Side-chain swaps in a minibinder against a DUF4265 domain-containing protein

Target, from Micromonosporaceae (possibly one domain of the protein): MTSAADHPPPAGQGLVMVRFGLTRDPDSRAPDSGWPHPVDSEGLWAGPLGDGRYRLENTPWFAENLSNQDIVEAVEHEGTRWITRKAHWSGHLTVRVTHRDPLDPAVVLDPAAVLDAFADLGVRGESAAPAYRIIALDIPPDADLRAILSRLRSGRSDGTWDFEEACVSTEWRGR

Starting binder, 69 residues: METRIIAVIEIDGERFSVKVEIEPSINSRMYYVEGADGRPFSSLYDARGLTDEEIVEAARQYVRWQKRR

Folding the sequences together gives this model.
């Protein structure tokens, strides 16, 4: 039964923080690529939907298997809202663009240049703090996946960047 | 959890609050930028090991970057 105290649908002004614990998943296929994973949790903005459910309103840098606009369940513990599961995948994909060599100071990935490389394909994104050298791409459900993947692969091939798939579809994997 | 405004910055005639969120029980210190309307303008960035001055400069650079896009 939905409480009468439930918040109205989010309009950007009702965002709260939800938090995702960053622990090593023994089933994870993502290699330790050498880019930093220096935090034990990641905070994300989300709009409350009621009944312990929240719609994510930004794209994770570190969380696995989560995308912008996903609906998550979270429980409050000591003033922190901890994500406990993904209730509904939004159809957005999350891909992380990273430095080819995170230890080489001569190779600096410009977040503006990375995001500009995909802007005409409707891809948006968020750069983490410079020390982490990660740009998270938000790929909308109706995006041209072939074109996006081709550009990602081209940049990896010519040494401009590397990339990792944080939350992708079966269609993406089939390409 | 405690949230503190560490600065108000002005970029191109717009004012933004630079906020730090601290939760010691999980060793968390984060900063973000909030617009004058009270809405988050930025994602939540790790602030551990940063001084307030470093955070404010990072926030200023972030706002300038966002307004250029």
């Amino acid at each position: 039964m939905t409480s009468a105290a439930d918040h109205p649908p989010p309009a950007g002004q009702g965002l709260v923080m939800v938090r995702f614990g960053l622990t090593r998943d023994p089933d994870s296929r993502a290699p330790d690529s050498g880019w930093p994973h220096p935090v034990d949790s990641e905070g994300l903005w989300a709009g409350p939907l009621g009944d312990g459910r929240y719609r994510l309103e930004n794209t994770p840098w570190f969380a696995e298997n989560l995308s912008n606009q996903d609906i998550v369940e979270a429980v409050e513990h000591e003033g922190t809202r901890w994500i406990t599961r993904k209730a509904h995948w939004s159809g957005h994909l999350t891909v992380r663009v990273t430095h080819r060599d995170p230890l080489d100071p001569a190779v600096v990935l410009d977040p503006a240049a990375v995001l500009d490389a995909f802007a005409d394909l409707g891809v948006r994104g968020e750069s983490a703090a410079p020390a982490y050298r990660i740009i998270a791409l938000d790929i909308p459900p109706d995006a041209d996946l072939r074109a996006i993947l081709s550009r990602l692969r081209s940049g990896r091939s010519d040494g401009t960047w590397d990339f990792e798939e944080a939350c992708v579809s079966t269609e993406w994997r089939g390409r | 959890m405690e949230t503190r405004i560490i600065a108000v910055i002005e970029i191109d005639g717009e004012r933004f609050s630079v906020k730090v969120e601290i939760e010691p029980s999980i060793n968390s210190r984060m900063y973000y930028v909030e617009g004058a309307d009270g809405r988050p303008f930025s994602s939540l960035y790790d602030a551990r090991g940063l001084t307030d001055e470093e955070i404010v400069e990072a926030a200023r650079q972030y706002v300038r970057w966002q307004k250029r896009r």

The site spans target strands bearing M17, R19, W45, W82 and E126, loops bearing N58, W61 and S127 to Y132, and a helical patch around P111, A112 and L115. The starting binder sets its loop from P40 to R48 in the middle, with its I26 and W65 on the flanks. All structures and outcomes are computed, not measured, with each ranking reflecting how a predictive model rates the variant's interface.

Every swap is in the binder. Each round modifies the incumbent, the best design so far, and is compared with it.

Round 1 makes E23M, Y32H and P40A, and ranks far lower. Binder Y32 and P40 both rest against target W45, with P40 also reaching target L15, while binder E23 is peripheral. The variant has no reliable pose. Smaller side chains may leave the tryptophan poorly covered, though the swaps cannot be separated.

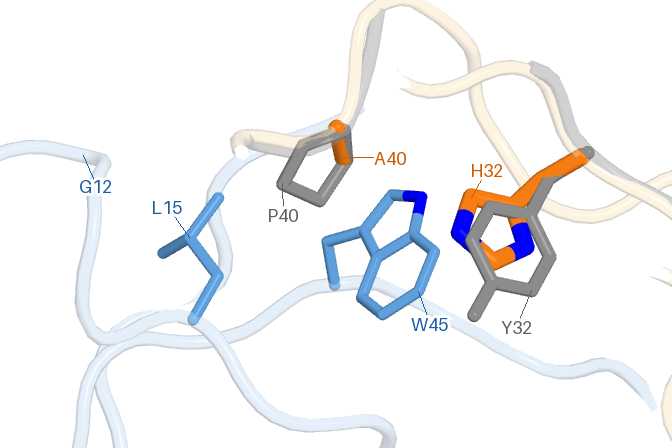
P40A and Y32H overlaid on the earlier pose near target L15 and W45, with old side chains gray, new ones orange and target residues blue. Throughout, dashed lines are the polar contacts of just the one model drawn; the discussion ignores those that don't recur across predictions.

Round 2, with E23N, P40K and D46S, also ranks far lower, and the model cannot place it confidently. Lysine puts a flexible, charged chain where proline met target L15 and W45. Serine may be too short to keep binder D46's hydrogen bond and packing with target Y132.

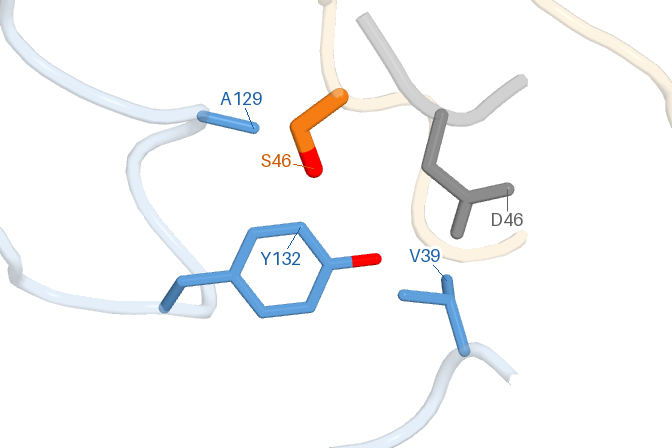
D46S overlaid on the earlier pose near target V39, A129 and Y132.

Round 3 combines E21M, R39D, Y45W and R69F, and ranks lower. Binder Y45 had lain against target W61, A128 and A129, hydrogen bonding to the target S127 backbone. The variant docks differently: its new tryptophan meets target G34 and E64, its M21 leaves target M17 for R173, and its F69 lies by target W82. The larger ring may not suit the original niche.

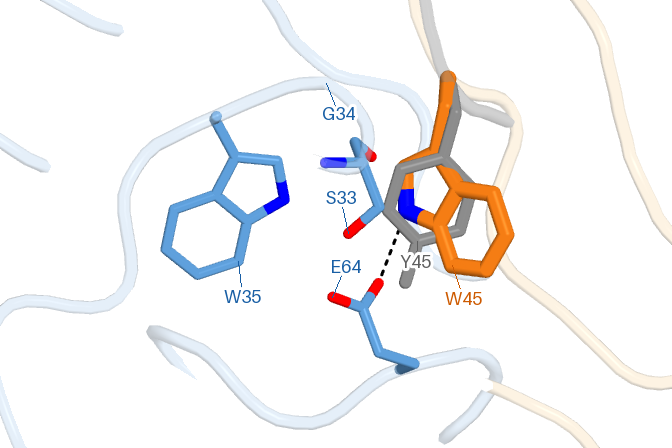
Y45W near target G34, W35 and E64, with the old binder overlaid on the new pose.

Round 4 pairs W65L with Q66M in the binder's helix, ranks higher and becomes the incumbent. The tryptophan covered target P111, A112 and L115, whereas leucine keeps only A112. Methionine grazes target G125, where glutamine had no stable partner. Binder S43 gains a backbone hydrogen bond to target E126, and binder Y62 now packs against that glutamate, so the smaller residue may let the helix settle closer.

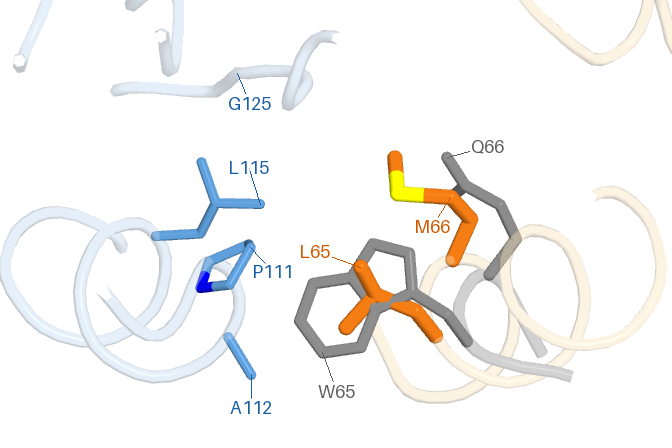
W65L and Q66M near target P111, A112, L115 and G125.

In round 5, E23D, R39E, S43A and Y45R rank far lower, with no dependable pose. Alanine lacks the hydroxyl that lets binder S43 hydrogen bond to target N58 and E126, and arginine replaces the ring lying on target W61. The two glutamate-related swaps fall at positions with little contact, making the central loop the likelier cause.

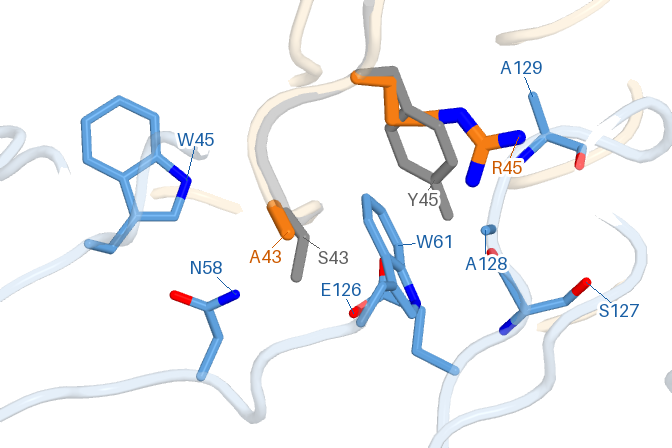
Y45R and S43A overlaid on the earlier pose near target N58, W61 and E126.

Round 6 introduces S25N, R39L, S42H and R69V. It ranks far lower and its placement is uncertain. Valine cannot keep binder R69's salt bridge to target D116, and histidine may crowd the backbone hydrogen bond between binder S42 and target W45.

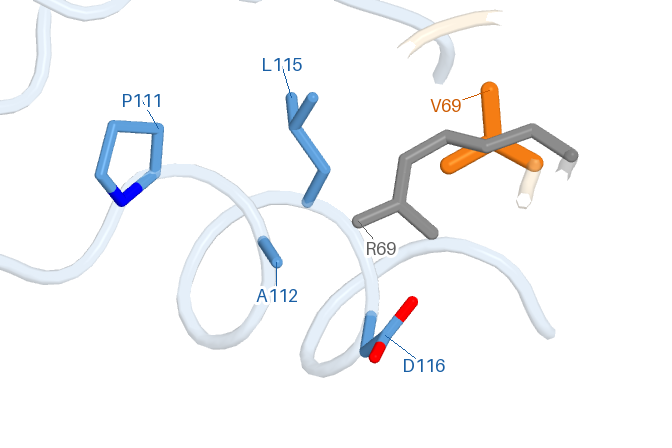
R69V overlaid on the earlier pose near target L115 and D116.

E21D, L44F and R48K, in round 7, rank far lower and leave the docking unresolved. Binder L44 nestles among target M17, G43, L44 and W45, where a rigid ring may not fit. The other swaps keep their charges but shorten side chains that touched target M17 and hydrogen bonded to the target P38 backbone.

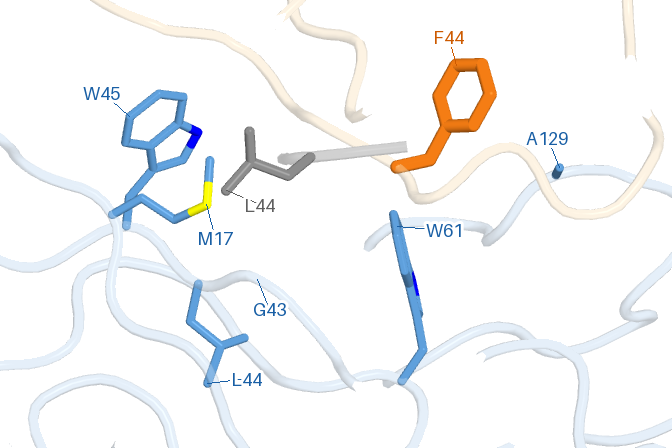
L44F overlaid on the earlier pose near target M17, G43, L44 and W45.

Round 8 tries Y45E, L65F and R69A, which rank far lower without a credible pose. Glutamate brings a negative charge toward target E126, formerly the tyrosine's hydrogen-bond partner, and may be repelled. Phenylalanine adds bulk by target A112, and alanine forfeits the salt bridge to target D116.

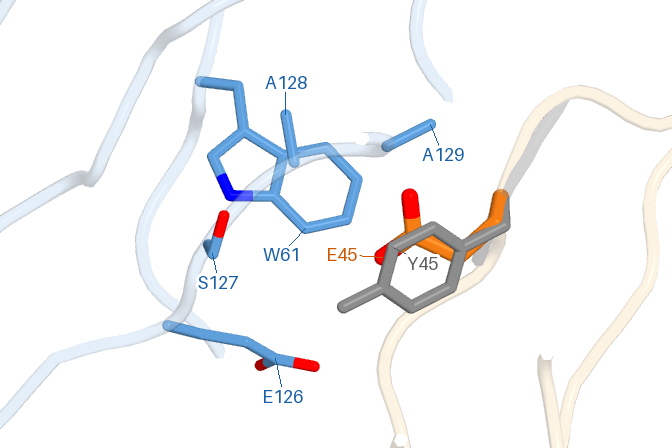
Y45E overlaid on the earlier pose near target W61, E126 and A128.

With I26E, L65W and R69F, round 9 ranks far lower and finds no firm placement. Binder I26 packed on target R19 and W82, and glutamate is a poor partner for the tryptophan even if it could pair with the arginine. The helix also gains two aromatics and loses its bridge to target D116. The starting binder docks with W65, so that residue is unlikely to be the whole explanation.

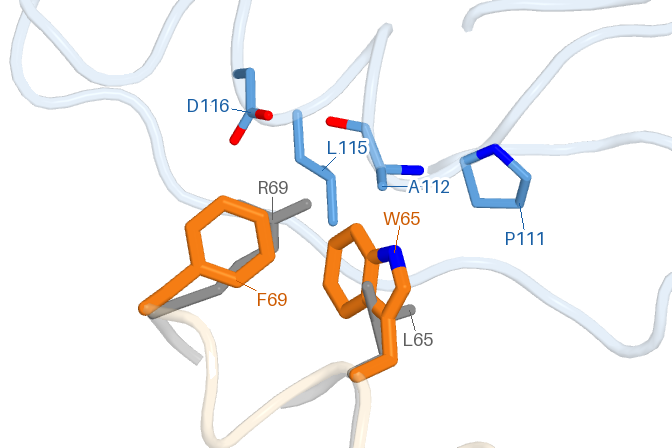
L65W and R69F overlaid on the earlier pose near target A112, L115 and D116.

Round 10 makes E23L, I26V, S42A and L65V, and again ranks far lower, its pose undetermined. The valines shorten side chains facing target R19 and W82 on one flank and A112 on the other, while alanine removes a hydroxyl beside the backbone bond to target W45. Small losses may add up.

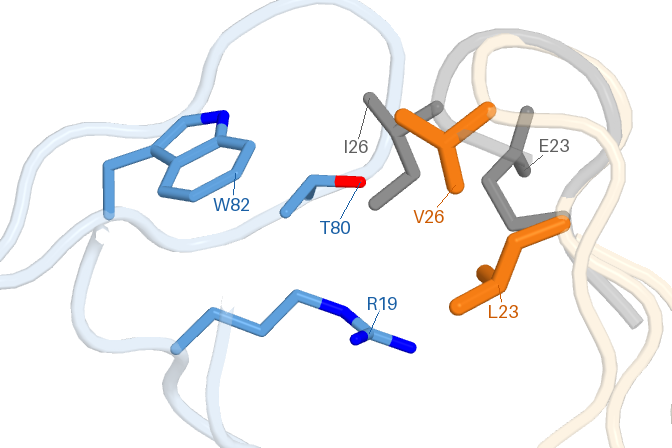
I26V and E23L overlaid on the earlier pose near target R19, T80 and W82.

Round 11 brings S28Q, Y32V, L44D and Y62Q, and ranks far lower. No trustworthy complex emerges. Aspartate would bury a charge in the nonpolar niche by target M17 and W45, which is probably costly. The other swaps disturb a hydrogen bond to target R19 and remove rings from target W45 and E126.

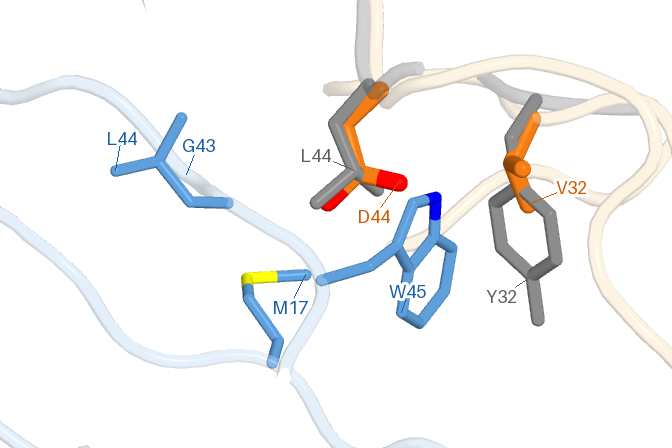
L44D and Y32V overlaid on the earlier pose near target M17, G43 and W45.

For round 12, R39E, S42G and Y45A rank far lower, with no convincing pose. Alanine gives up most of the tyrosine's reach toward target W61, A128 and A129. Glycine may loosen the loop where it bonds to target W45.

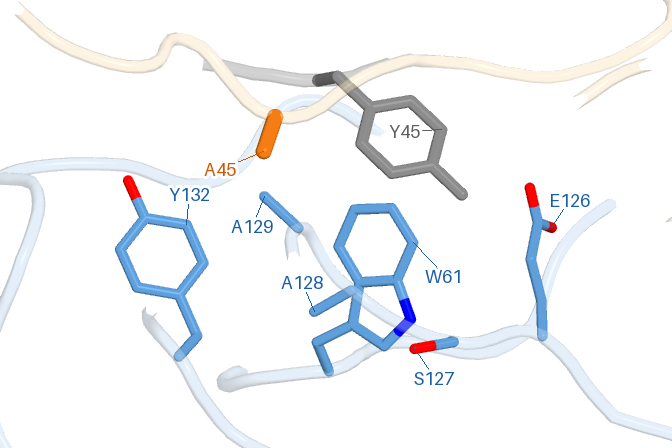
Y45A overlaid on the earlier pose near target W61, A128 and A129.

Round 13 combines M30E, Y31W, L44I and A58S, and ranks higher, replacing the incumbent. Binder M30 only brushed target R19 and G43, whereas glutamate forms a salt bridge with R19. Isoleucine keeps all four of leucine's neighbours, and binder positions 31 and 58 have no lasting contact before or after. Binder S28 loses its hydrogen bond to target R19, and binder E21 its packing on target M17. The charge pair is a plausible, unisolated source of the gain.

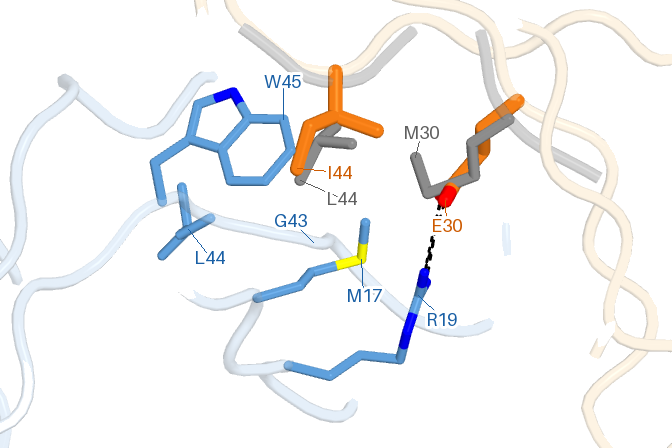
L44I and M30E near target M17, R19 and W45.

Y32V and R39I, in round 14, rank far lower and cannot be placed with confidence. Binder R39 lay against target G12, and binder Y32 against target W45. Every replacement of Y32 has accompanied a lost pose, suggesting its ring matters, though it is never changed alone.

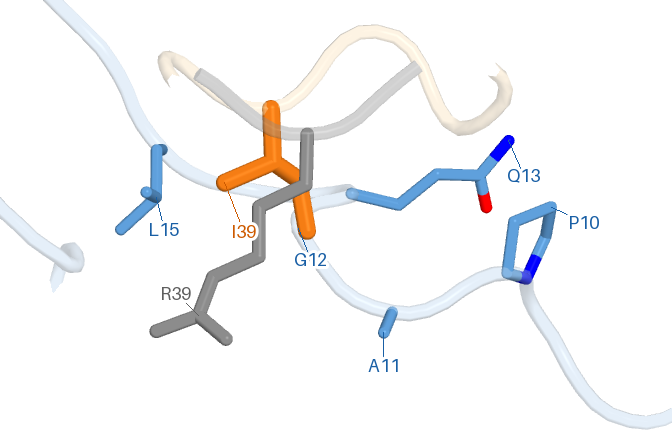
R39I overlaid on the earlier pose near target G12, Q13 and L15.

Round 15 makes A7G, E21L and Y45V, ranks higher and takes over as the incumbent. Valine gives up the tyrosine's hydrogen bonds to target E126 and S127, packing instead on target A128 and Y132. Binder I44 gains a backbone hydrogen bond to target W61, binder S43 packs on target N58, and binder M1 on target M17, although binder D46 loses a hydrogen bond to target Y132. A compact nonpolar residue may let the loop seat more closely. Binder L21 lightly touches target M17 and W45, and position 7 stays out of contact.

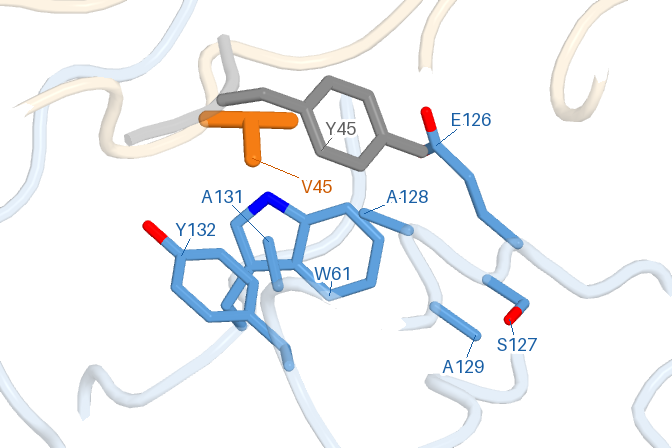
Y45V near target W61, A128 and Y132.

Round 16, with S43P, D46A and L65F, ranks lower, and the pose shifts. Proline has neither a hydroxyl nor a backbone NH, and the serine's hydrogen bonds to target N58 and E126 disappear. Alanine keeps the backbone bond to target Y132 but not the packing on V39 and Y132, while phenylalanine loses target P111. Binder I44's bond to target W61 also goes, as does the packing of binder Y62 and M66 on target E126.

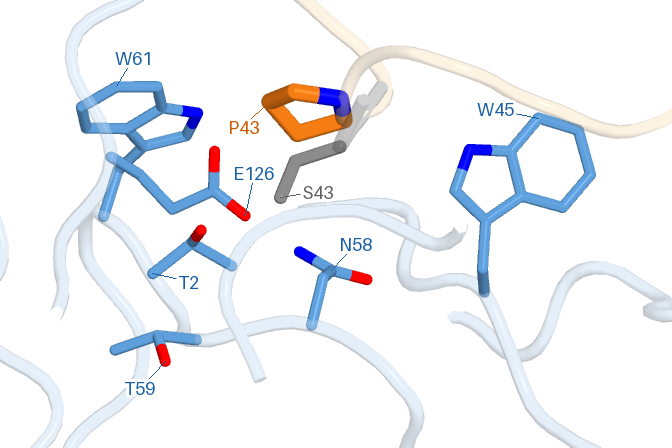
S43P near target N58, W61 and E126.

In round 17, R4K and R39Y rank about level, and the incumbent stays. Binder position 4 is out of contact either way. Tyrosine trades the arginine's salt bridge to target E57 and packing on L15 for packing on target H7 and P10. Binder F41 gains target A5, while binder R69 nears the like-charged target R124. These changes may offset one another.

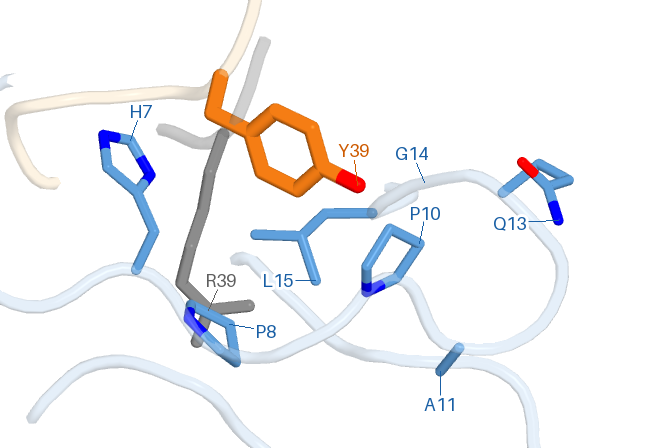
R39Y near target H7, P10 and L15.

Round 18 restores starting residues through E30M, I44L, V45Y and M66Q, and ranks lower. Methionine drops the salt bridge to target R19, binder position 44 its backbone bond to target W61, and glutamine the packing on target E126. Binder D46 also loses its backbone bond to target Y132. Tyrosine regains its old contacts and binder E23 now pairs with target R19, but evidently without compensating.

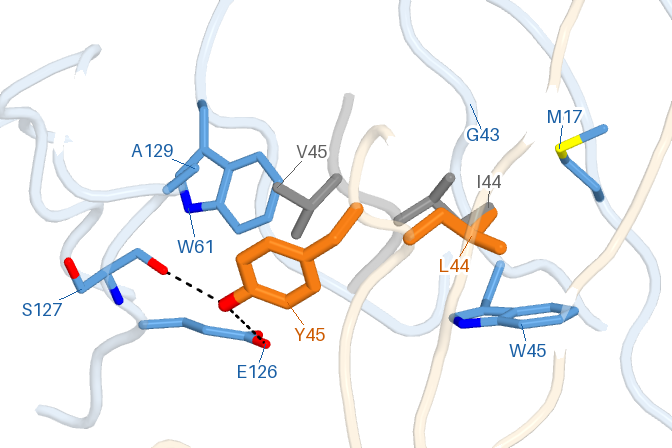
I44L and V45Y near target M17, W45, W61 and E126.

The best design comes from round 15 and ranks far higher than the start, with a confidently predicted interface. It carries A7G, E21L, M30E, Y31W, L44I, Y45V, A58S, W65L and Q66M.

Final binder: METRIIGVIEIDGERFSVKVLIEPSINSREWYVEGADGRPFSSIVDARGLTDEEIVESARQYVRLMKRR

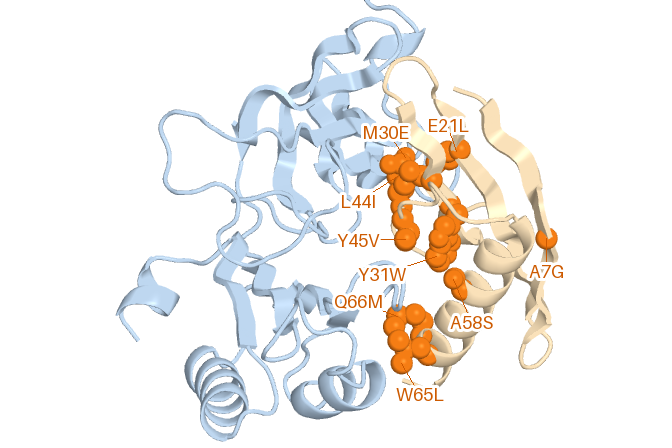
The final complex, with the target pale blue, the binder pale orange and side chains that differ from the start as orange spheres.

The predictions favor an interface centred on the binder's loop: S42 with its backbone bonded to target W45, S43 hydrogen bonding to target N58 and E126, a branched aliphatic I44 beside target M17 and W45, a compact V45 against target A128 and Y132, and D46 against target V39 and Y132. Around it they favor binder Y32 and P40 covering target W45, binder I26 on target R19 and W82, and an acid at binder position 30 facing R19. On the helix, they favor leucine at 65 against the target's P111, A112 and L115, with binder Y62 and M66 on target E126. Binder position 39 accepts arginine or tyrosine.

The predictions disfavor charged or aromatic residues at binder position 44, charges, tryptophan or alanine at 45, loss of the serines at 42 and 43, and aromatics at 65. Because every round changes several residues, these preferences are inferred from combinations.